The target is a bacterial protein of the PqqD family, possibly one domain of a longer chain. The binder is a nanobody, numbered sequentially along its chain, as is the target.

Target sequence: MLMLSSTVSIKHEEENYMLFDNSNGNIYKINEVSHKILSLCDGENSNENIILSLTNEFDVAKADVKKDFNDLIKILLNKQYIYDNDN

Starting nanobody: QVQLQESGGGLVQAGGSLRLSCAASGRSFSLYVMGWFRQAPGKEREFVTAIGFDGSSTNYADSVKGRFTISRDNAKNTAYLQMNSLKPEDTAVYYCAGSSFEGSTDAEDYEYWGQGTQVTVSS

Here is the predicted structure of the unmutated complex.
């Protein structure tokens, strides 16, 4: 199950969503969907549960949500912002 | 899923202007940073410019600053690149790209890509 890396922090203030890479000091503004995905990367949600949560919260077809989710987690895994917890 | 399609490329004389468009379909366009990258023959793909989710933030490569202007119309799901004072070294395939991350110039941070449109600037 997906876990947020200990070097990454996410924050929501008003209409702004932020990702902090504490390993290098980089700060990114991210969209609401990405913030929601990262907030569910706690080692207790399956990928399917995350996709279902996004489908329920946002007015987007499940097939499109699944595609967007898979594309984003590839980037996040490559940057080591998330990792797969084998437990 | 988001699909991106570039248009507006072509042949133009040095000093001339072109306007590229990037039309998005299938998803909410306003959720994404829109960027332009280019790749000249024999060179690596390079960042040209990007515009933030709501259009309030822009970033330009030094080589195009002052000559190129990025904009977006979220109601039309379209991003634009106005290219003025074109030079032969601007000759490249121009790619539109979309990202969930505002502030990055790395191609690896862009999730969605168009097919590219050729811009050729003759001397």

The site spans a target strand carrying Y28 and K29, the loop through I30 and N31, and helices bearing V33, D68, D71, I75 and K79. The nanobody approaches it mainly with its three CDR loops. All structures and binding effects described here are computed, with no measurement behind them. Each step modifies the best design so far and is compared with it.

## Step 1: Position 101

Replacing F with R at position 101 is predicted to be very harmful. In the starting design, this CDR3 phenylalanine rests against the target's Y28, I30, L72 and L76, a largely hydrophobic patch. With arginine, no reliable binding pose emerges. A likely reason is that a charged group pays heavily for leaving water when its new neighbours offer little in return.

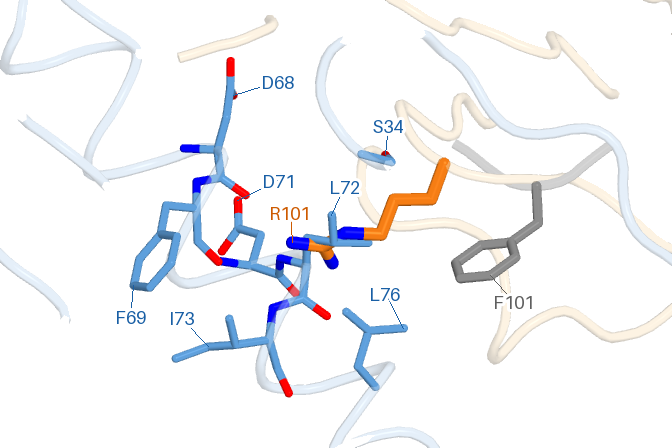
F to R at position 101, overlaid on the earlier pose near target D68, L72 and L76, with the old side chain gray, the new one orange and target residues blue. In every panel, a dashed line is a polar contact in that particular model; the text follows the consensus of the predictions, so the two can differ.

## Step 2: Positions 32, 101, 102 and 104

The replacements are Y to G at position 32, F to I at 101, E to D at 102 and S to T at 104, and the variant comes out far behind in the prediction. Its placement is uncertain. The binder's Y32 and S104 only graze the target, whereas F101 covers the hydrophobic patch and E102 pairs its backbone with that of target K29. Isoleucine is still hydrophobic, but with four changes its own effect cannot be read.

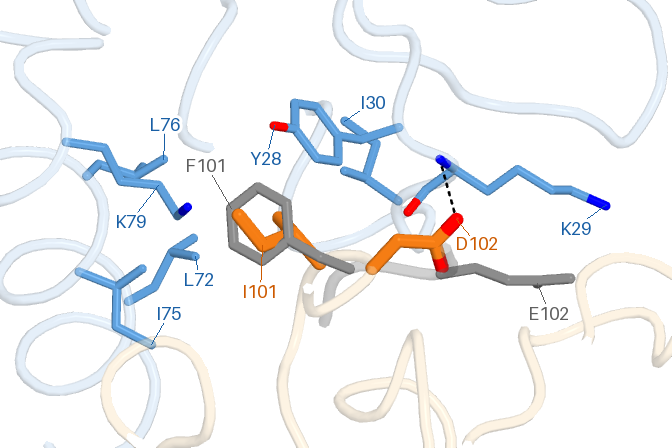
F to I at position 101 and E to D at 102, with target Y28, K29, I30 and L72.

## Step 3: Positions 26, 101 and 108

With G to R at position 26, F to G at 101 and E to Q at 108, the modelled interaction gets much weaker. No dependable pose remains. The binder's G26 and E108 make little or no contact to begin with, so suspicion falls on position 101, where glycine leaves no side chain to cover the patch. That remains an inference.

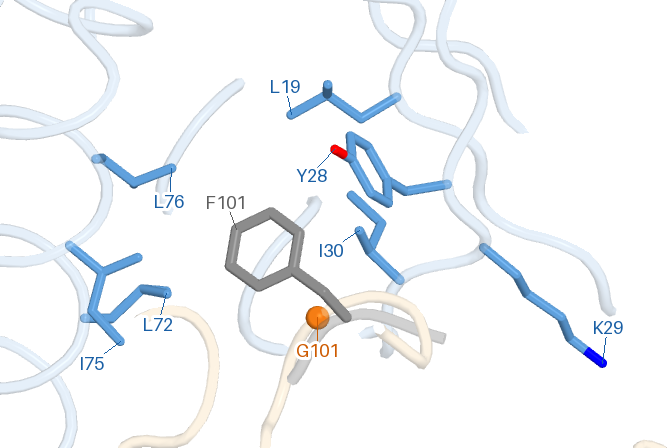
F to G at position 101, overlaid on the earlier pose among target Y28, I30, L72 and L76.

## Step 4: Position 32

Y to K at position 32 is predicted to be harmful. This CDR1 tyrosine only brushes the target's N31 and D68, yet the lysine variant has no convincing pose. Such light contacts do not explain the loss. The position may help shape the loop, or may be a poor place for a charge.

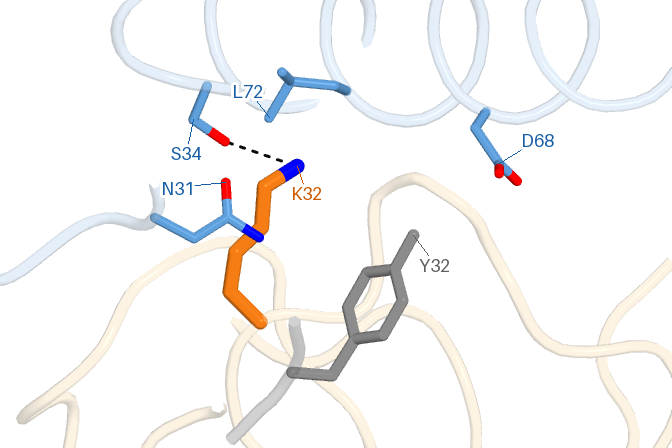
Y to K at position 32, near target N31, S34, D68 and L72.

## Step 5: Positions 31, 53, 101 and 109

This step combines L to I at position 31, F to Y at 53, F to D at 101 and D to N at 109. It falls far behind in the prediction, with no settled pose. All four binder residues have roles beforehand: L31 makes a backbone hydrogen bond to target N31, F53 lies along target K29 to N31, F101 covers the patch, and D109 forms a salt bridge with target K79. Putting an acid on the hydrophobic patch and neutralising the salt bridge are both plausible costs.

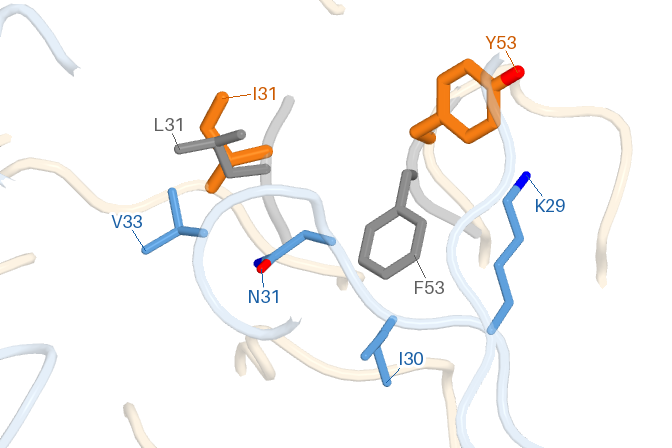
F to Y at position 53 and L to I at 31, overlaid on the earlier pose beside target K29, I30, N31 and V33.

## Step 6: Position 108

E to Y at position 108 is predicted to be harmless, leaving things about level. The glutamate skims the target's I75 and N78, and the tyrosine merely skims I75, while the neighbouring binder residue D109 stops packing against target K79. An aromatic ring seems to find little to grip at this edge of the site. The starting design remains the best so far.

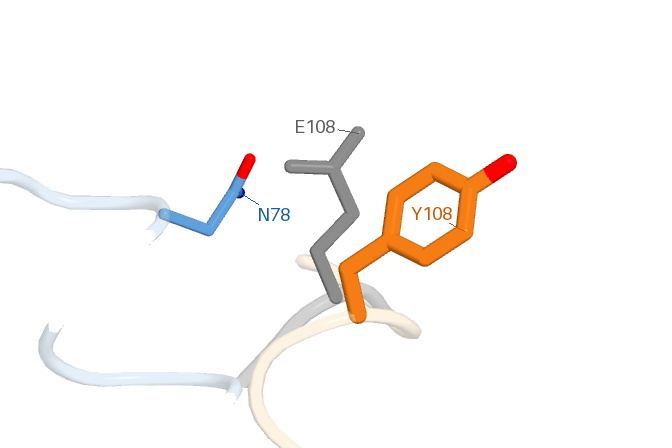
E to Y at position 108, beside target N78.

## Step 7: Positions 32, 102, 110 and 112

Y to E at position 32, E to D at 102, Y to A at 110 and Y to F at 112 together make the modelled interaction far weaker. The binder cannot be placed with confidence. Phenylalanine lacks the hydroxyl with which binder Y112 can hydrogen bond to target D68, and glutamate at 32 may bring a like charge near that same aspartate. Neither effect is isolated.

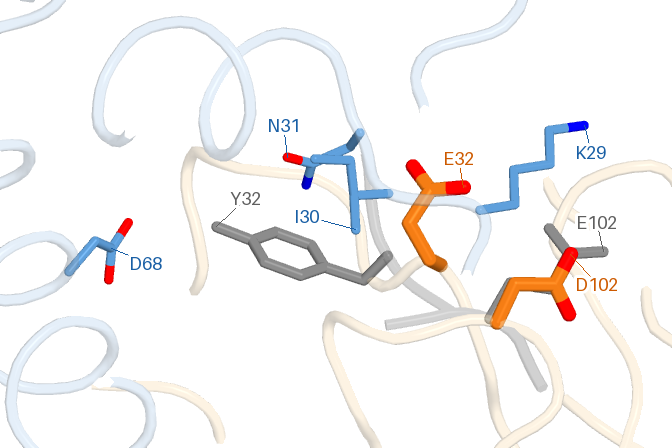
E to D at position 102 and Y to E at 32, with target K29, I30, N31 and D68.

## Step 8: Positions 100, 101, 108 and 109

The variant with S to N at position 100, F to V at 101, E to V at 108 and D to N at 109 comes out behind in the prediction. Its pose is unresolved. Valine offers the hydrophobic patch less surface than phenylalanine, and asparagine at 109 cannot make a salt bridge with target K79. The hydrogen bond from binder S100 to target S34 is also at risk, so several causes are possible.

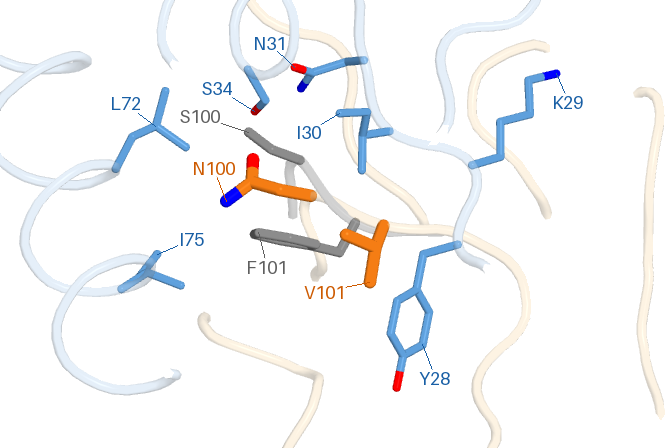
F to V at position 101 and S to N at 100, with target Y28, I30, S34 and L72.

## Step 9: Position 101

Replacing F with L at position 101 is predicted to be helpful. Leucine keeps the contact with target Y28 and meets K79 in place of I30, L72 and L76. CDR1 adjusts as well: binder S28 gains a hydrogen bond to target D68, and binder F29 settles against target V33 and V60. In exchange, binder R27 leaves V60 and binder S100 loses its bond to S34.

A somewhat smaller, still hydrophobic side chain may let the whole nanobody seat better. L101 is carried forward.

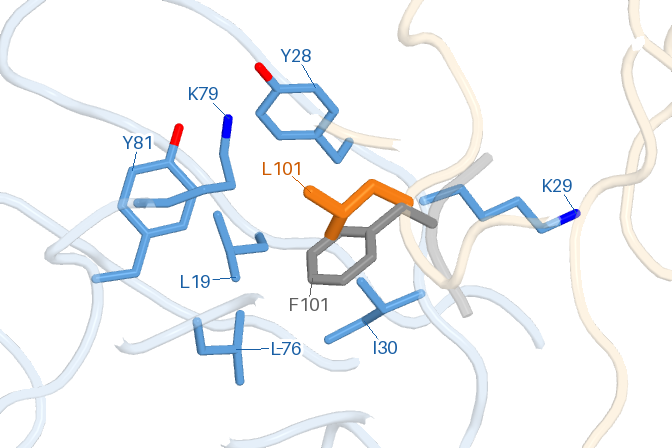
F to L at position 101, among target Y28, I30, L76 and K79.

## Step 10: Positions 30, 31, 53 and 101

S to R at position 30, L to A at 31, F to A at 53 and L to A at 101 are predicted to be very harmful as a set. No trustworthy pose is found. The alanines strip hydrophobic bulk from all three loops, including side chains that lie on target Y28, K29 and I30. Arginine meanwhile puts a large charged group where a small serine meets target V33.

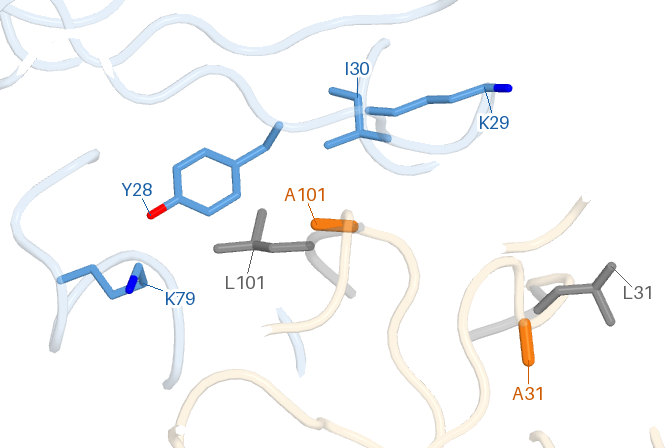
L to A at positions 101 and 31, with target Y28, K29, I30 and K79.

## Step 11: Position 53

With F to E at position 53, the modelled interaction gets much weaker. The CDR2 phenylalanine leans on target K29 and I30, whereas glutamate only grazes target N31. The damage spreads: binder L31 loses its backbone bond to N31, binder F29 leaves target D64, and binder L101 leaves target K79. An acid near a lysine looks attractive, but no salt bridge appears, and the ring's nonpolar surface seems to be worth more.

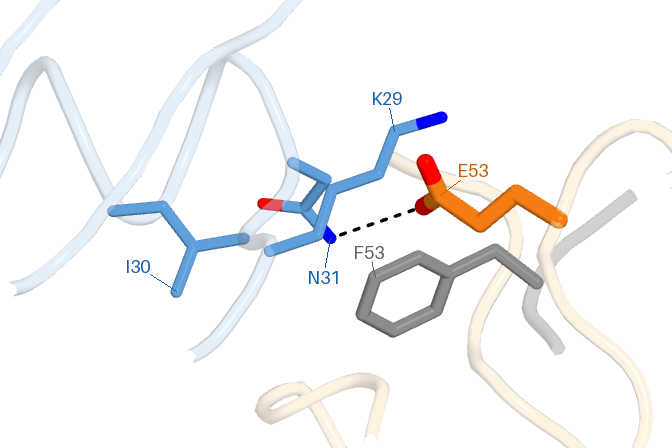
F to E at position 53, beside target K29, I30 and N31.

## Step 12: Positions 28, 101, 104 and 111

Here S to F at position 28, L to M at 101, S to L at 104 and E to R at 111 leave the design far behind in the prediction. The pose shifts, and new contacts do form. Binder M101 lies on target Y28 and I30, L104 reaches target K79, and the binder's R111 and D54 make salt bridges with target D71 and K29, respectively.

However, R111 also sits near the like charge of target K67. Binder F28 trades the hydrogen bond to D68 for contact with V60, and binder F29 loses target V33, V60 and D64. The gains apparently cannot pay for this disruption.

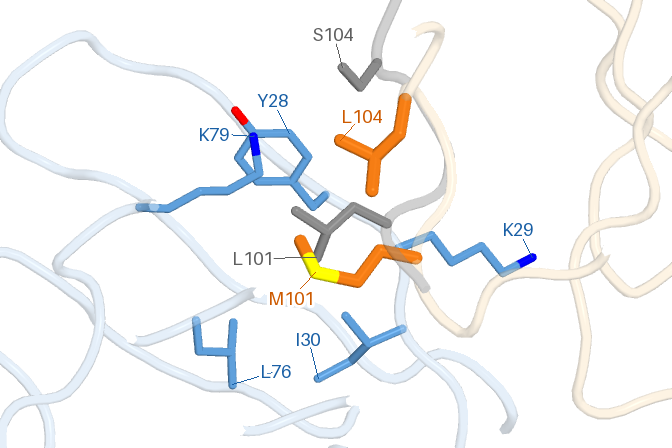
L to M at position 101 and S to L at 104, with target Y28, I30 and K79.

## Step 13: Positions 27, 30 and 53

Combining R to K at position 27, S to Y at 30 and F to T at 53 is predicted to do great harm, and leaves the binding pose in doubt. Binder R27 otherwise touches target D64, and binder S30 touches target V33, where tyrosine may be too large. Losing the ring at 53 echoes step 11, though any of the three could contribute.

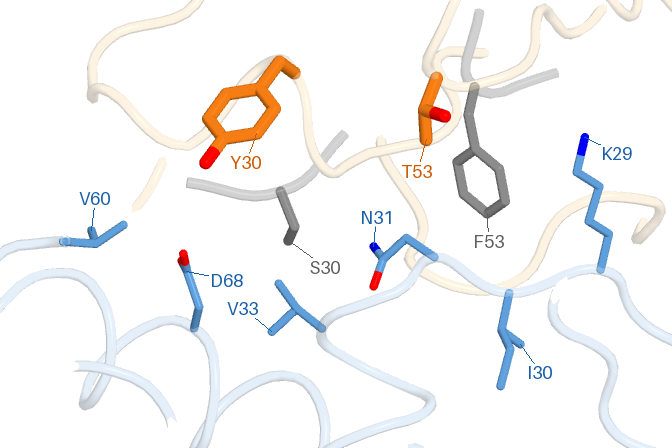
F to T at position 53 and S to Y at 30, with target K29, I30, N31 and V33.

## Step 14: Positions 29, 99, 102 and 111

With F to H at position 29, S to A at 99, E to D at 102 and E to L at 111, the design comes out ahead in the prediction. Binder H29 gives up phenylalanine's broad packing and hydrogen bonds to both the side chain and backbone of target D68. Binder L111 rests on target D71, whereas the glutamate touched I75, and removing a negative charge near D71 may help. Binder D102 keeps the backbone pairing with target K29, and A99 makes no steady contact.

Elsewhere, binder Y32 gains packing on target I30 and N31, and E108 bonds to target N78. The binder's S28 and L31 lose their hydrogen bonds, and Q1 leaves target K67. The credit cannot be divided, and all four replacements are carried forward. Aspartate at 102, also present in steps 2 and 7, is evidently tolerated in this setting.

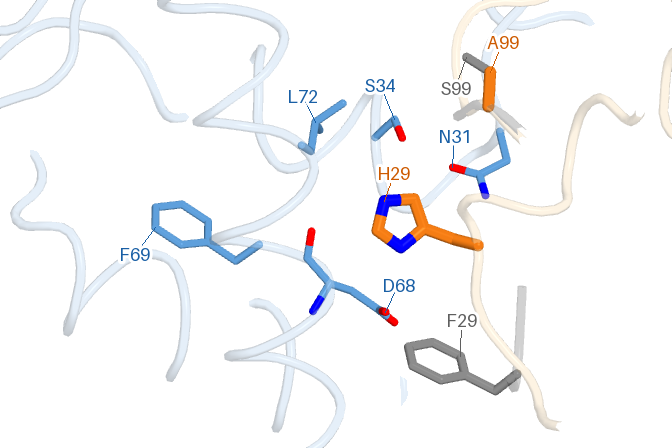
F to H at position 29 and S to A at 99, with the old binder overlaid on the new pose near target N31, S34 and D68.

## Step 15: Positions 29, 57, 104 and 111

The modelled interaction weakens sharply after H to V at position 29, S to T at 57, S to Y at 104 and L to I at 111. No clear pose survives. Valine's side chain cannot reproduce histidine's hydrogen bonding to target D68, and tyrosine may crowd the spot where binder S104 meets target Y28. The changes at 57, away from the target, and 111, beside target D71, look milder but are not tested separately.

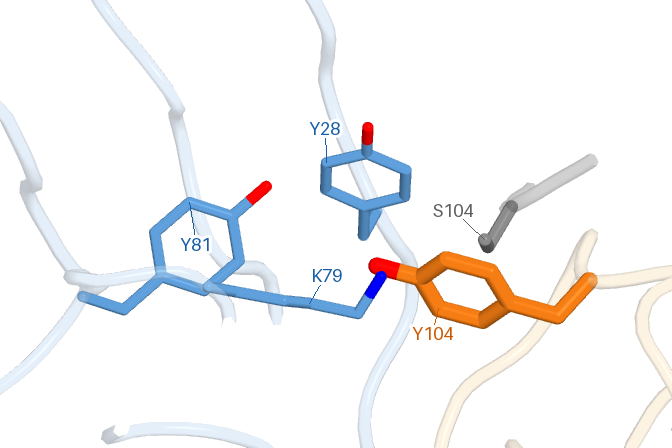
S to Y at position 104, near target Y28, K79 and Y81.

## Step 16: Positions 28, 32, 54 and 104

S to K at position 28, Y to R at 32, D to E at 54 and S to K at 104 put the variant far behind in the prediction, without a credible pose. Binder Y32 now lies along target K29, I30 and N31, and binder D54 has a salt bridge to K29. Long, positive side chains at 32 and 104 may sit badly by a strand that carries its own lysine, and lengthening the acid could upset the bridge.

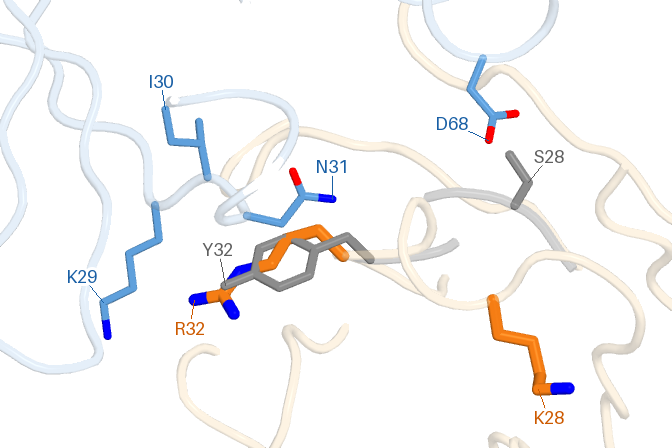
Y to R at position 32 and S to K at 28, with target K29, I30, N31 and D68.

## Step 17: Positions 102, 103, 109 and 111

Four CDR3 replacements, D to Y at position 102, G to L at 103, D to Y at 109 and L to K at 111, are predicted to be severely harmful. The model finds no firm placement. Added bulk at 102 and 103 could distort the stretch that pairs with target K29. Tyrosine at 109 forfeits the salt bridge to target K79, and lysine at 111 could meet repulsion from target K67, as arginine may have in step 12.

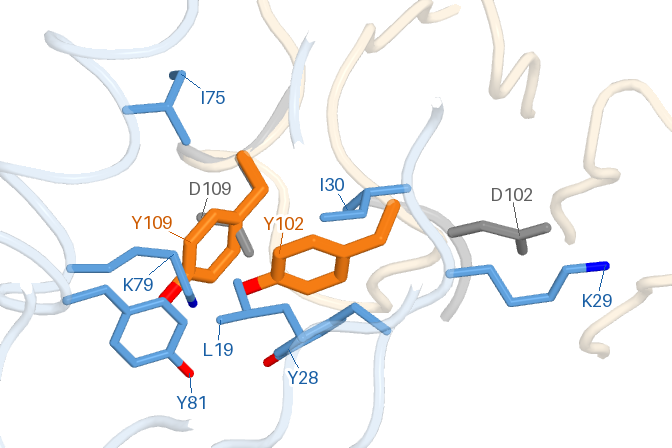
D to Y at positions 102 and 109, overlaid on the earlier pose with target Y28, K29, I75 and K79.

## Step 18: Positions 29, 32 and 108

With H to T at position 29, Y to N at 32 and E to Q at 108, the modelled interaction gets stronger. Binder T29 still hydrogen bonds to target D68, uses its backbone to bond with target N31 and D68, and packs against V33 and V60. Threonine's hydroxyl and methyl groups seem well matched to this mixed surface. Binder N32 keeps contact with target I30 and N31 while adding a hydrogen bond to the backbone of target K29.

Binder Q108 lacks glutamate's bond to target N78, and Y112 loses a bond to target D71, while Q1 returns to target K67. The new CDR1 contacts are a plausible source of the gain, though no replacement is isolated. All three are kept.

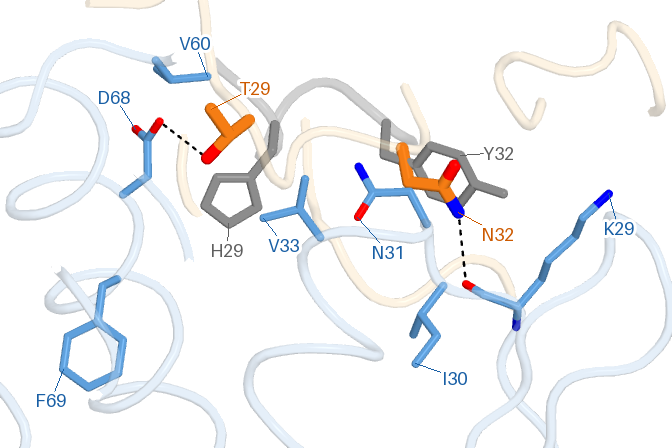
H to T at position 29 and Y to N at 32, with target K29, N31, V33, V60 and D68.

## The resulting design

The design from step 18 is the best overall. It comes out far ahead of the start in the prediction, with a confidently modelled interface, and its new residues are T29, N32, A99, L101, D102, Q108 and L111.

Final nanobody: QVQLQESGGGLVQAGGSLRLSCAASGRSTSLNVMGWFRQAPGKEREFVTAIGFDGSSTNYADSVKGRFTISRDNAKNTAYLQMNSLKPEDTAVYYCAGASLDGSTDAQDYLYWGQGTQVTVSS

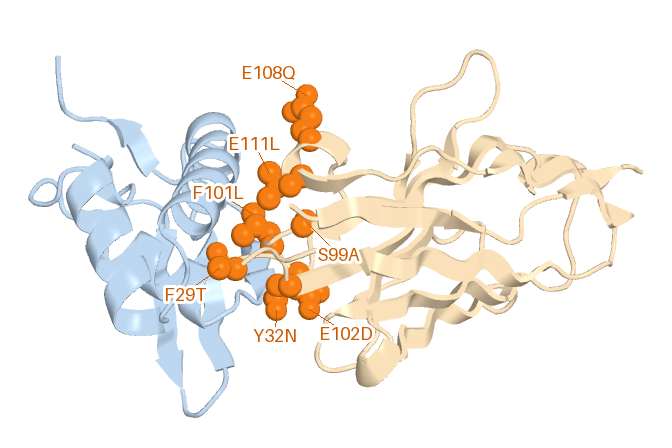
The whole final complex, with the target pale blue, the binder pale orange and side chains that differ from the start as orange spheres.

## What this target wants

In CDR3, the predictions favor leucine at binder position 101, against target Y28 and K79. This is the only gain traced to a single replacement. They also favor keeping the backbone of 102 paired with target K29, a small serine at 104 beside target Y28, and an acid at 109 for target K79. Leucine at 111 suits the surface of target D71 and I75, while position 108 appears permissive.

In CDR1, the favored design has compact, neutral hydrogen bonders: threonine at 29, between target D68 and the V33 and V60 patch, and asparagine at 32, along target K29 to N31. In CDR2, it keeps aspartate at 54 for target K29 and phenylalanine at 53, which matters in step 11 although it is not among the main final contacts.

Single replacements argue against arginine at 101, lysine at 32 and glutamate at 53. Combined ones suggest, less firmly, avoiding very small side chains at 101, extra bulk at 30 and from 102 to 104, positive charge at 111, and loss of the acid at 109.